# Fitting a minibinder to a tail fiber assembly protein

A glutamate stood in the middle of this site, a negative charge on a helix otherwise dotted with alanines, isoleucines and a valine. It belonged to our target, a tail fiber assembly protein from Enterobacteriaceae. The structures and binding effects you will meet here may be plausible, but all were computed and none was measured.

The target sequence, possibly one domain of the protein: MPGETGPVWENKPPLTHEEQVAIAEAQKITLIGQANDYMSDKQWPGKAAMGRLTDAAKEQYNLWLDYLDALEAVETSSAPDINWPESPEA

The starting design, a 90-residue minibinder: MNRFRRRRRRELILIIARIYILARVIIKLAARGGGDTGVEFGIEQLRDLFRELRRQASPGERRYIRRLQRRLIRQIRRKIRRIRARRRRR

That glutamate was E25, and the binder reached it with both its first and third helices. The first helix lay along the target from E18 to Q27, while the third covered E25 to D37 and also reached E72. In each trial, a script edited the current lead, the best binder so far, and the variant was compared with that lead.

## Trial 1: R9W+Y64L

The R9W+Y64L variant was predicted to bind far worse. The binder's R9 had hydrogen-bonded to target Q27, while its Y64 had hydrogen-bonded to E25 and rested against K28, I29 and I32. The variant could not be placed reliably on the target. Leucine lacks tyrosine's reach and hydroxyl, a plausible cost, but we could not separate the edits.

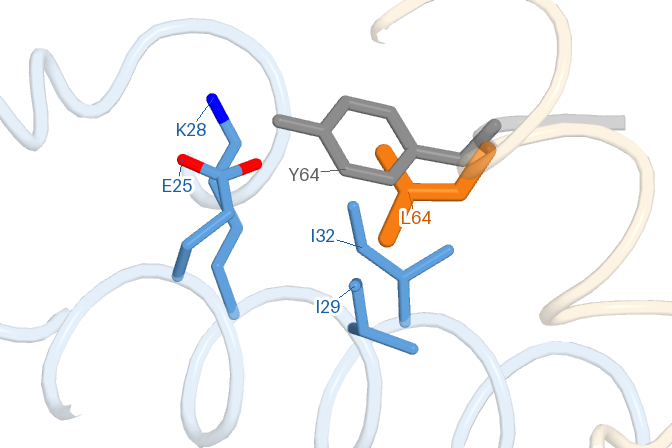
Y64L, overlaid on the earlier design's position, near target E25, K28, I29 and I32, with the old side chain gray, the new one orange and target residues blue. Here and below, any dashes link polar atoms that lie close in one sampled model; the description keeps to bonds found in a majority of the models.

## Trial 2: R9H+L12Y

With R9H+L12Y on the binder, computed affinity about matched the current lead. Histidine gave up the hydrogen bond to target Q27 and only grazed A26. The binder's position 12, previously at the fringe of A26 and T30, now set a tyrosine against I29, while its I13 let go of A26. Gains and losses may have cancelled, and the lead stayed.

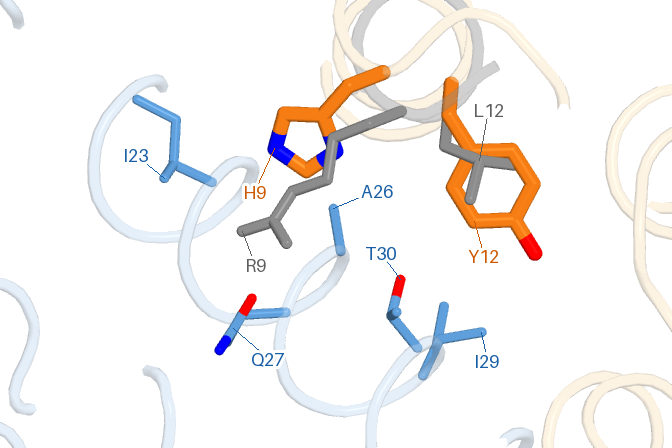
R9H and L12Y beside target I23, A26, Q27, I29 and T30.

## Trial 3: L53K+R67M

We could label L53K+R67M as strongly affinity-reducing in the prediction. The binder's L53, on its second helix, had only brushed target I29, but R67 had formed a salt bridge with E72. No dependable complex emerged. Methionine cannot replace that charge pairing, and lysine in place of leucine might also have unsettled the binder's own fold.

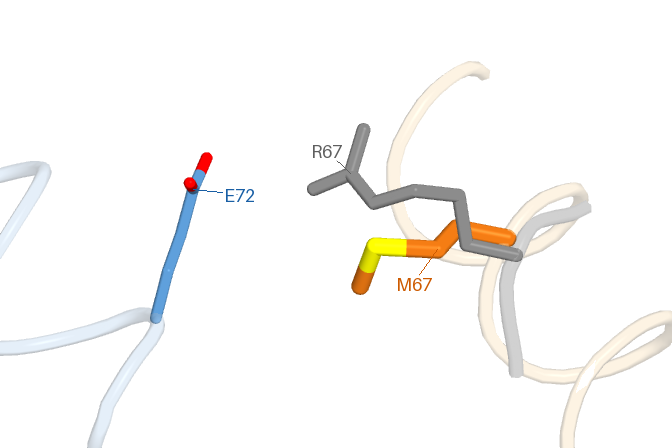
R67M beside target E72.

## Trial 4: E61Y+R67H

The E61Y+R67H variant was expected to bind much more weakly. The binder's E61 had lain against target I29 and G33, where a tyrosine ring might be crowded. Histidine, shorter than arginine and mostly neutral, seemed a poor partner for E72. With no trustworthy arrangement to inspect, both explanations remained guesses.

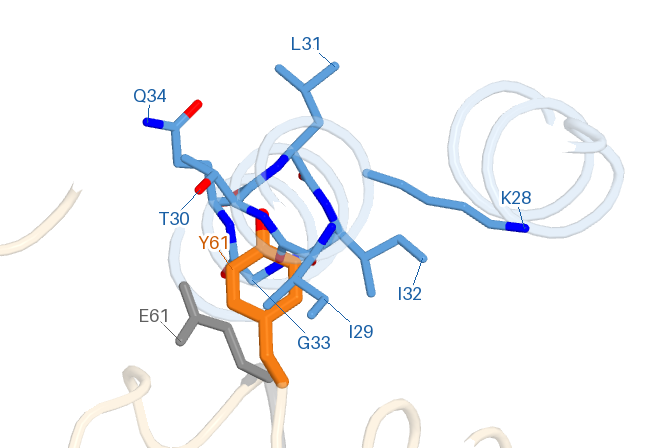
E61Y, overlaid on the earlier design's position, beside the target stretch from K28 to Q34.

## Trial 5: L53M+G60S

L53M+G60S left modelled affinity about level with the current lead. Methionine skimmed target I29 just as leucine had. The binder's G60, near the start of the third helix, had bonded through its backbone to N36 and D37. Serine kept bonds to both, nestled against G33 and hydrogen-bonded to its backbone.

Elsewhere, the binder gained contacts with target A22, A26 and K28, but its S58 lost a bond to D37 and its E61 left G33. The exchange brought no net advantage, and neither edit was kept.

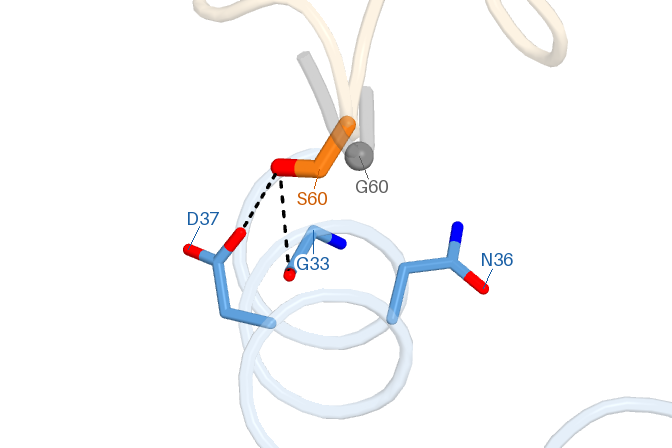
G60S beside target G33, N36 and D37.

## Trial 6: I21A+R67I

The prediction marked I21A+R67I as sharply affinity-reducing. The binder's I21 had made only glancing contact with target E18, and isoleucine at 67 offered no charge to E72. The variant found no convincing position. Every replacement of R67 had now fared badly, suggesting that its salt bridge mattered, although another edit always came along.

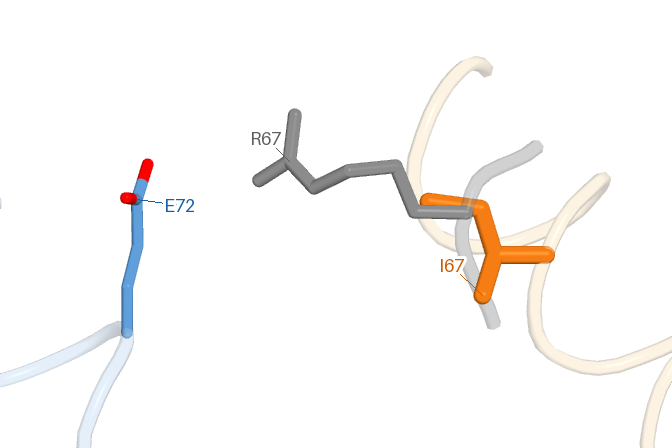
R67I beside target E72.

## Trial 7: P59W+G60H

The P59W+G60H variant bound far worse in the calculation. The binder's P59 had grazed target D37, and tryptophan found no lasting contact. Histidine at 60 leaned on N36, but glycine's backbone bonds to N36 and D37 vanished, as did the bond from binder S58 to D37. Bulky rings may have disrupted this closely fitted helix tip.

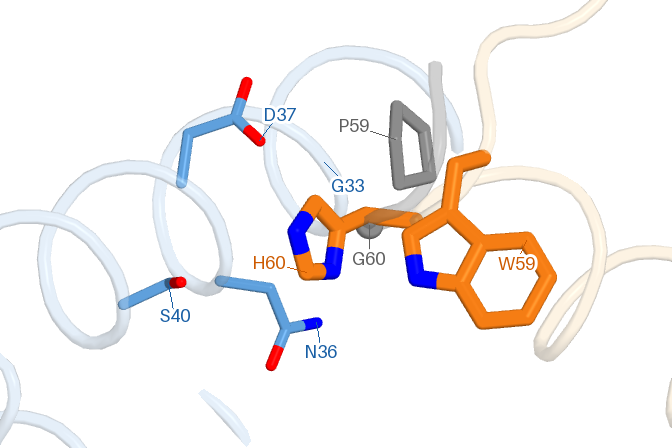
P59W and G60H near target G33, N36, D37 and S40.

## Trial 8: R9W+I16F

For R9W+I16F, predicted affinity stayed close to that of the current lead. Tryptophan traded the hydrogen bond to target Q27 for packing along I23, A26 and Q27. Phenylalanine at 16 kept isoleucine's contacts with A22, E25 and A26 and added I29. The binder's Y20 reached E25 and its I21 settled on E18, while its I13 and Y64 lost some packing.

The lead stayed, but notice that R9W was tolerated here. That pointed toward Y64L as the likelier problem in the first trial.

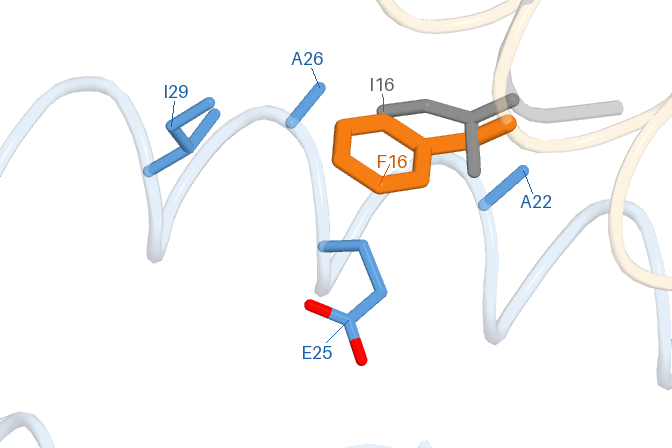
I16F beside target A22, E25, A26 and I29.

## Trial 9: A17S+L53E

A17S+L53E came out as heavily affinity-reducing, by computation. The binder's A17 and L53 had scarcely met target A22 and I29, respectively, yet the variant had no reliable placement. Such faint contacts did not explain the loss. Perhaps the polar replacements disturbed the binder's interior: methionine had been tolerated at 53, whereas both variants with a charge there fared poorly.

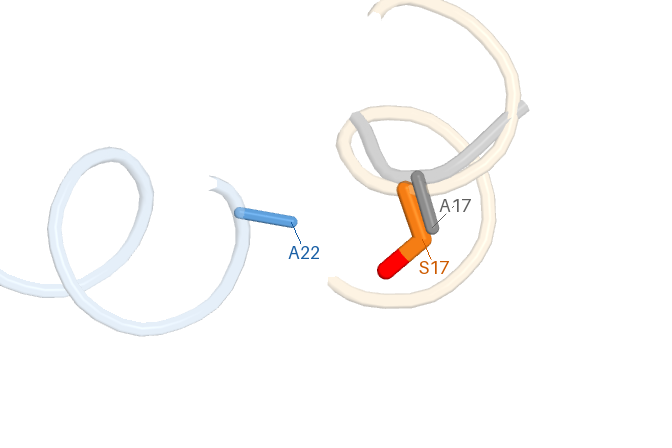
A17S, overlaid on the earlier design's position, near target A22.

## Trial 10: Y20F+L68F

The Y20F+L68F variant was predicted to bind better. The binder's Y20 had rested on target V21, and phenylalanine spread across E18, V21 and A22. Without the hydroxyl, the ring may have sat more comfortably on this largely nonpolar patch. At 68, phenylalanine lay against E25 as leucine had. Neither edit was tested alone, and both entered the current lead.

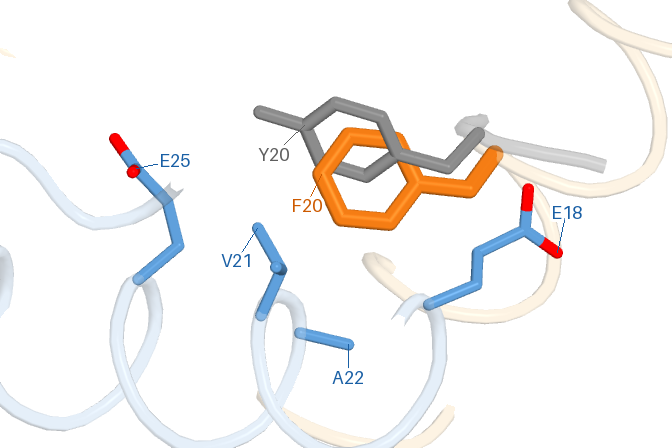
Y20F beside target E18, V21, A22 and E25.

## Trial 11: E61Q+R86E

With E61Q+R86E, computed affinity fell far below the current lead. Glutamine kept glutamate's packing on target I29 and G33 and added a hydrogen bond to the I29 backbone, but the binder's G60 lost its backbone bond to D37. Position 86 had no steady contact before or after, though reversing its charge might have reduced attraction to this acidic target. The contacts alone hardly accounted for so large a drop.

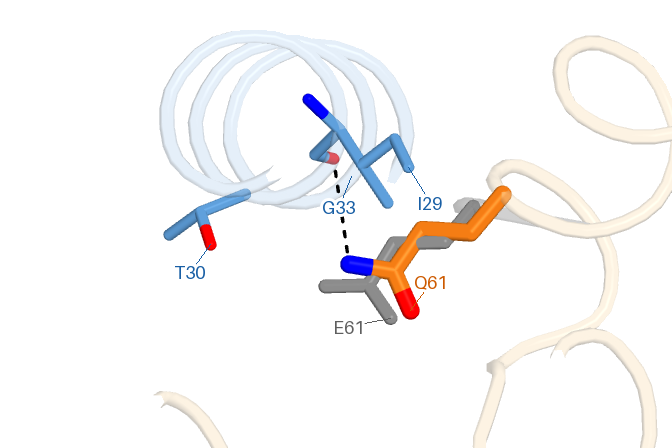
E61Q beside target I29, T30 and G33.

## Trial 12: S58K+F68R

The prediction classed S58K+F68R as affinity-enhancing. In the binder's loop, lysine gave up serine's hydrogen bond and only brushed target D37. At 68, arginine replaced phenylalanine's packing on E25 with a salt bridge. Here the central glutamate got a partner of opposite charge, an appealing explanation, although lysine also added positive charge near an acid. Both edits were carried forward.

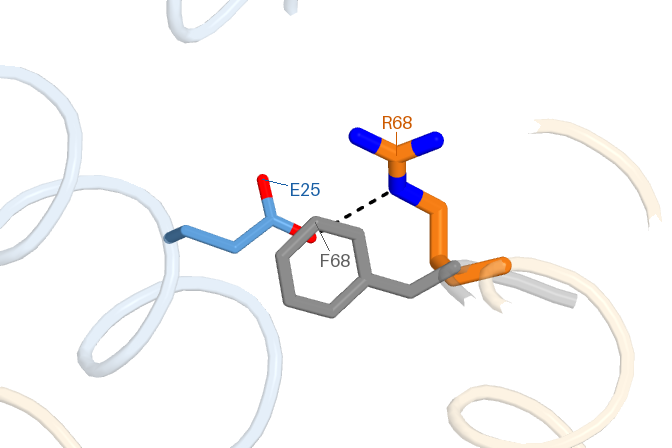
F68R beside target E25.

## Trial 13: R24Y+G60N

The R24Y+G60N variant was expected to bind far less well. The binder's R24 had formed a salt bridge with target E18, whereas tyrosine held no steady contact, and the binder shifted on the target. Asparagine at 60 engaged G33, N36 and D37 just as serine had earlier. That made the lost salt bridge the more natural suspect, without clearing the larger residue at 60.

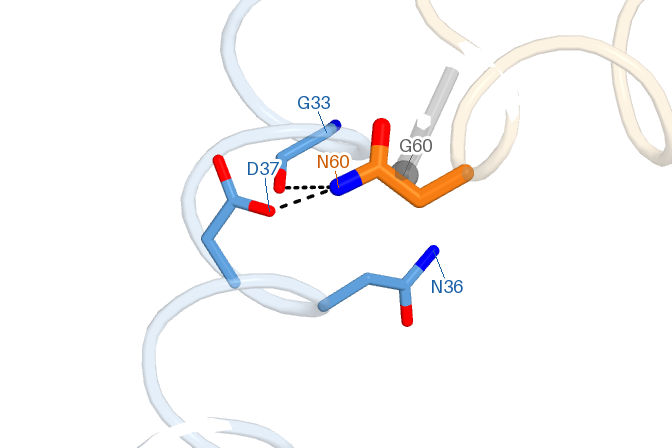
G60N beside target G33, N36 and D37.

## Trial 14: R5S+F20R

R5S+F20R lowered modelled affinity steeply relative to the current lead. The binder's R5 had no lasting target contact, while F20 had covered E18, V21 and A22. The variant yielded no credible complex. Despite the acids nearby, arginine was probably a poor substitute for a ring lying on valine and alanine, though losing the charge at 5 could have contributed.

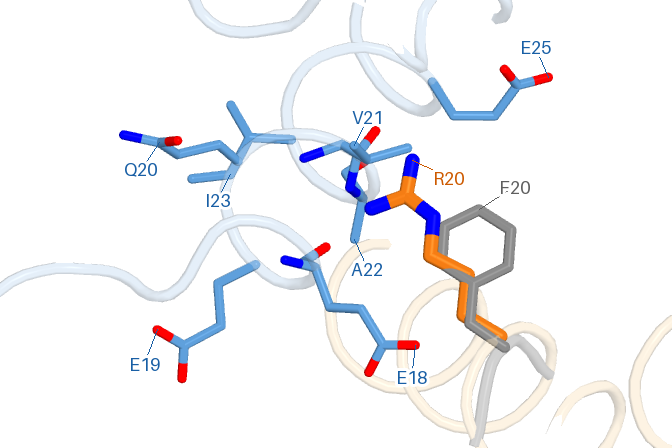
F20R, overlaid on the earlier design's position, near target E18, V21, A22 and E25.

## Trial 15: F20Q+Y64D

F20Q+Y64D earned a prediction of severely reduced affinity. It removed the binder's ring over target V21 and A22, along with the ring over K28, I29 and I32, and no placement could be trusted. Aspartate at 64 would also bring a negative charge near E25, where tyrosine had offered a hydrogen bond. Either change could have been costly.

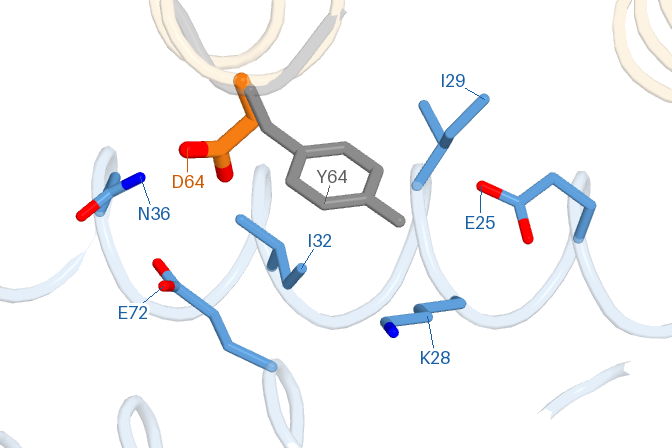
Y64D, overlaid on the earlier design's position, near target E25, K28, I29, I32, N36 and E72.

## Trial 16: R9Q+E61Q

The R9Q+E61Q variant bound much worse, according to the calculation. Glutamine at 9 kept a hydrogen bond to target Q27, added one to T30 and touched A26. Glutamine at 61 retained I29, bonded to its backbone and reached G33. Yet the binder's G60 again lost its bond to D37. That loss recurred with both E61Q variants, hinting that the edit disturbed the helix tip.

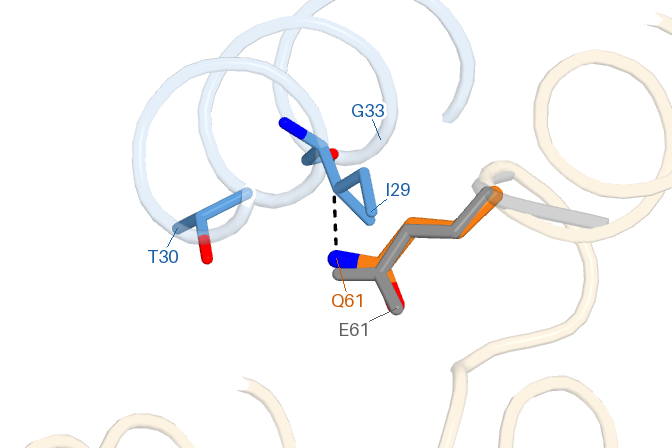
E61Q beside target I29, T30 and G33.

## Trial 17: I21R+G60S

With I21R+G60S, predicted affinity rose above the current lead. Arginine at 21 only skimmed target E18, as isoleucine had. Serine at 60 again kept bonds to N36 and D37 while adding packing and a hydrogen bond at G33, and the binder's K58 now formed a salt bridge with D37.

Recall that the earlier G60S variant had merely broken even. The difference might have come from having lysine at 58, or from the added charge near E18. Both edits joined the lead.

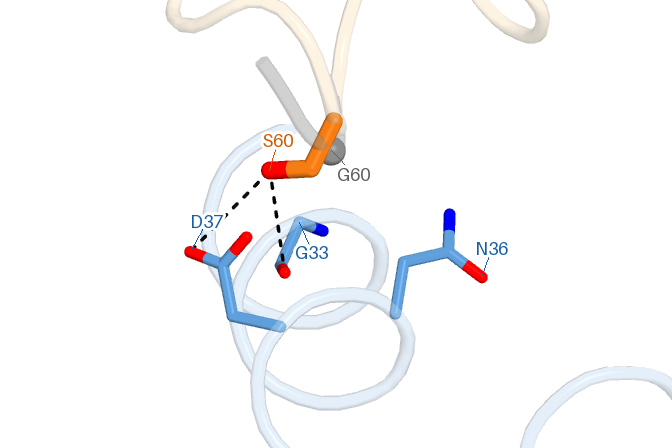
G60S beside target G33, N36 and D37.

## Trial 18: R9Q+I13V

R9Q+I13V was computed to be roughly affinity-neutral. Glutamine hydrogen-bonded to target T30 in place of arginine's bond to Q27. The shorter valine kept A22 and I23 but lost A26. The lead stayed, and this tolerance of R9Q strengthened the suspicion that E61Q had caused the earlier drop.

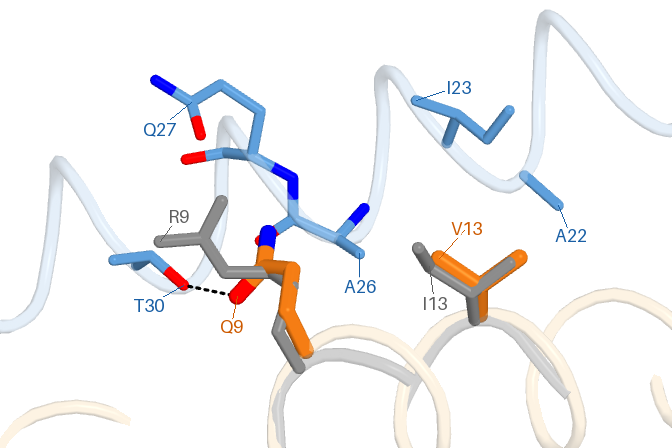
R9Q and I13V beside target A22, I23, A26, Q27 and T30.

## What this target wants from a binder

The best design overall came from trial 17 and carried Y20F+I21R+S58K+G60S+L68R relative to the start. It was predicted to bind far better than the starting design, with a confidently modelled interface.

Its sequence: MNRFRRRRRRELILIIARIFRLARVIIKLAARGGGDTGVEFGIEQLRDLFRELRRQAKPSERRYIRRRQRRLIRQIRRKIRRIRARRRRR

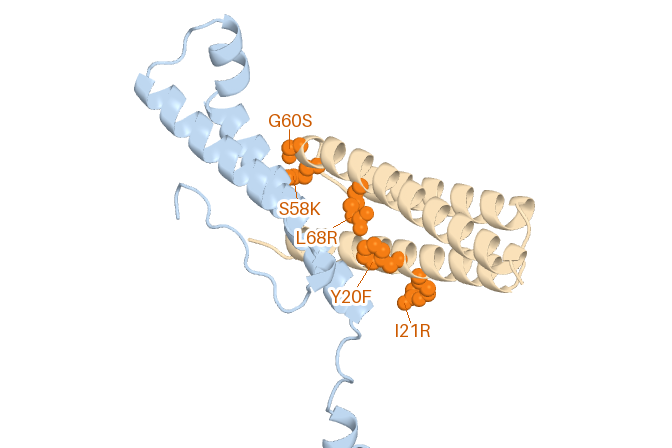
The whole final complex, with the target pale blue, the binder pale orange and the side chains that differ from the start as orange spheres.

So what should you take away? The predictions favored a nonpolar strip supported by positive charges. On the binder, I13 and I16 covered the target's A22, I23 and A26, F20 lay over V21, and E61 and I65 rested on I29. The binder's Y64 combined packing against I29 and I32 with hydrogen bonds to E25 and K28.

The target's acids were met by basic binder residues: E18 by R24, D37 by K58, E72 by R67 and the central E25 by R68. At binder position 60, the predictions favored a small residue, glycine or serine, bonding to target N36 and D37. Position 9 was forgiving, and modest nonpolar changes at 13 and 16 were tolerated.

Because edits came in pairs, the warnings remain inferences. The predictions disfavored variants that removed the binder's rings at 20 or 64, dropped its arginines at 24 or 67, replaced E61, put a charge at 53 or crowded 59 and 60. They favored keeping those features and giving the target's acids positive partners wherever that did not sacrifice the aromatic packing at 20 and 64.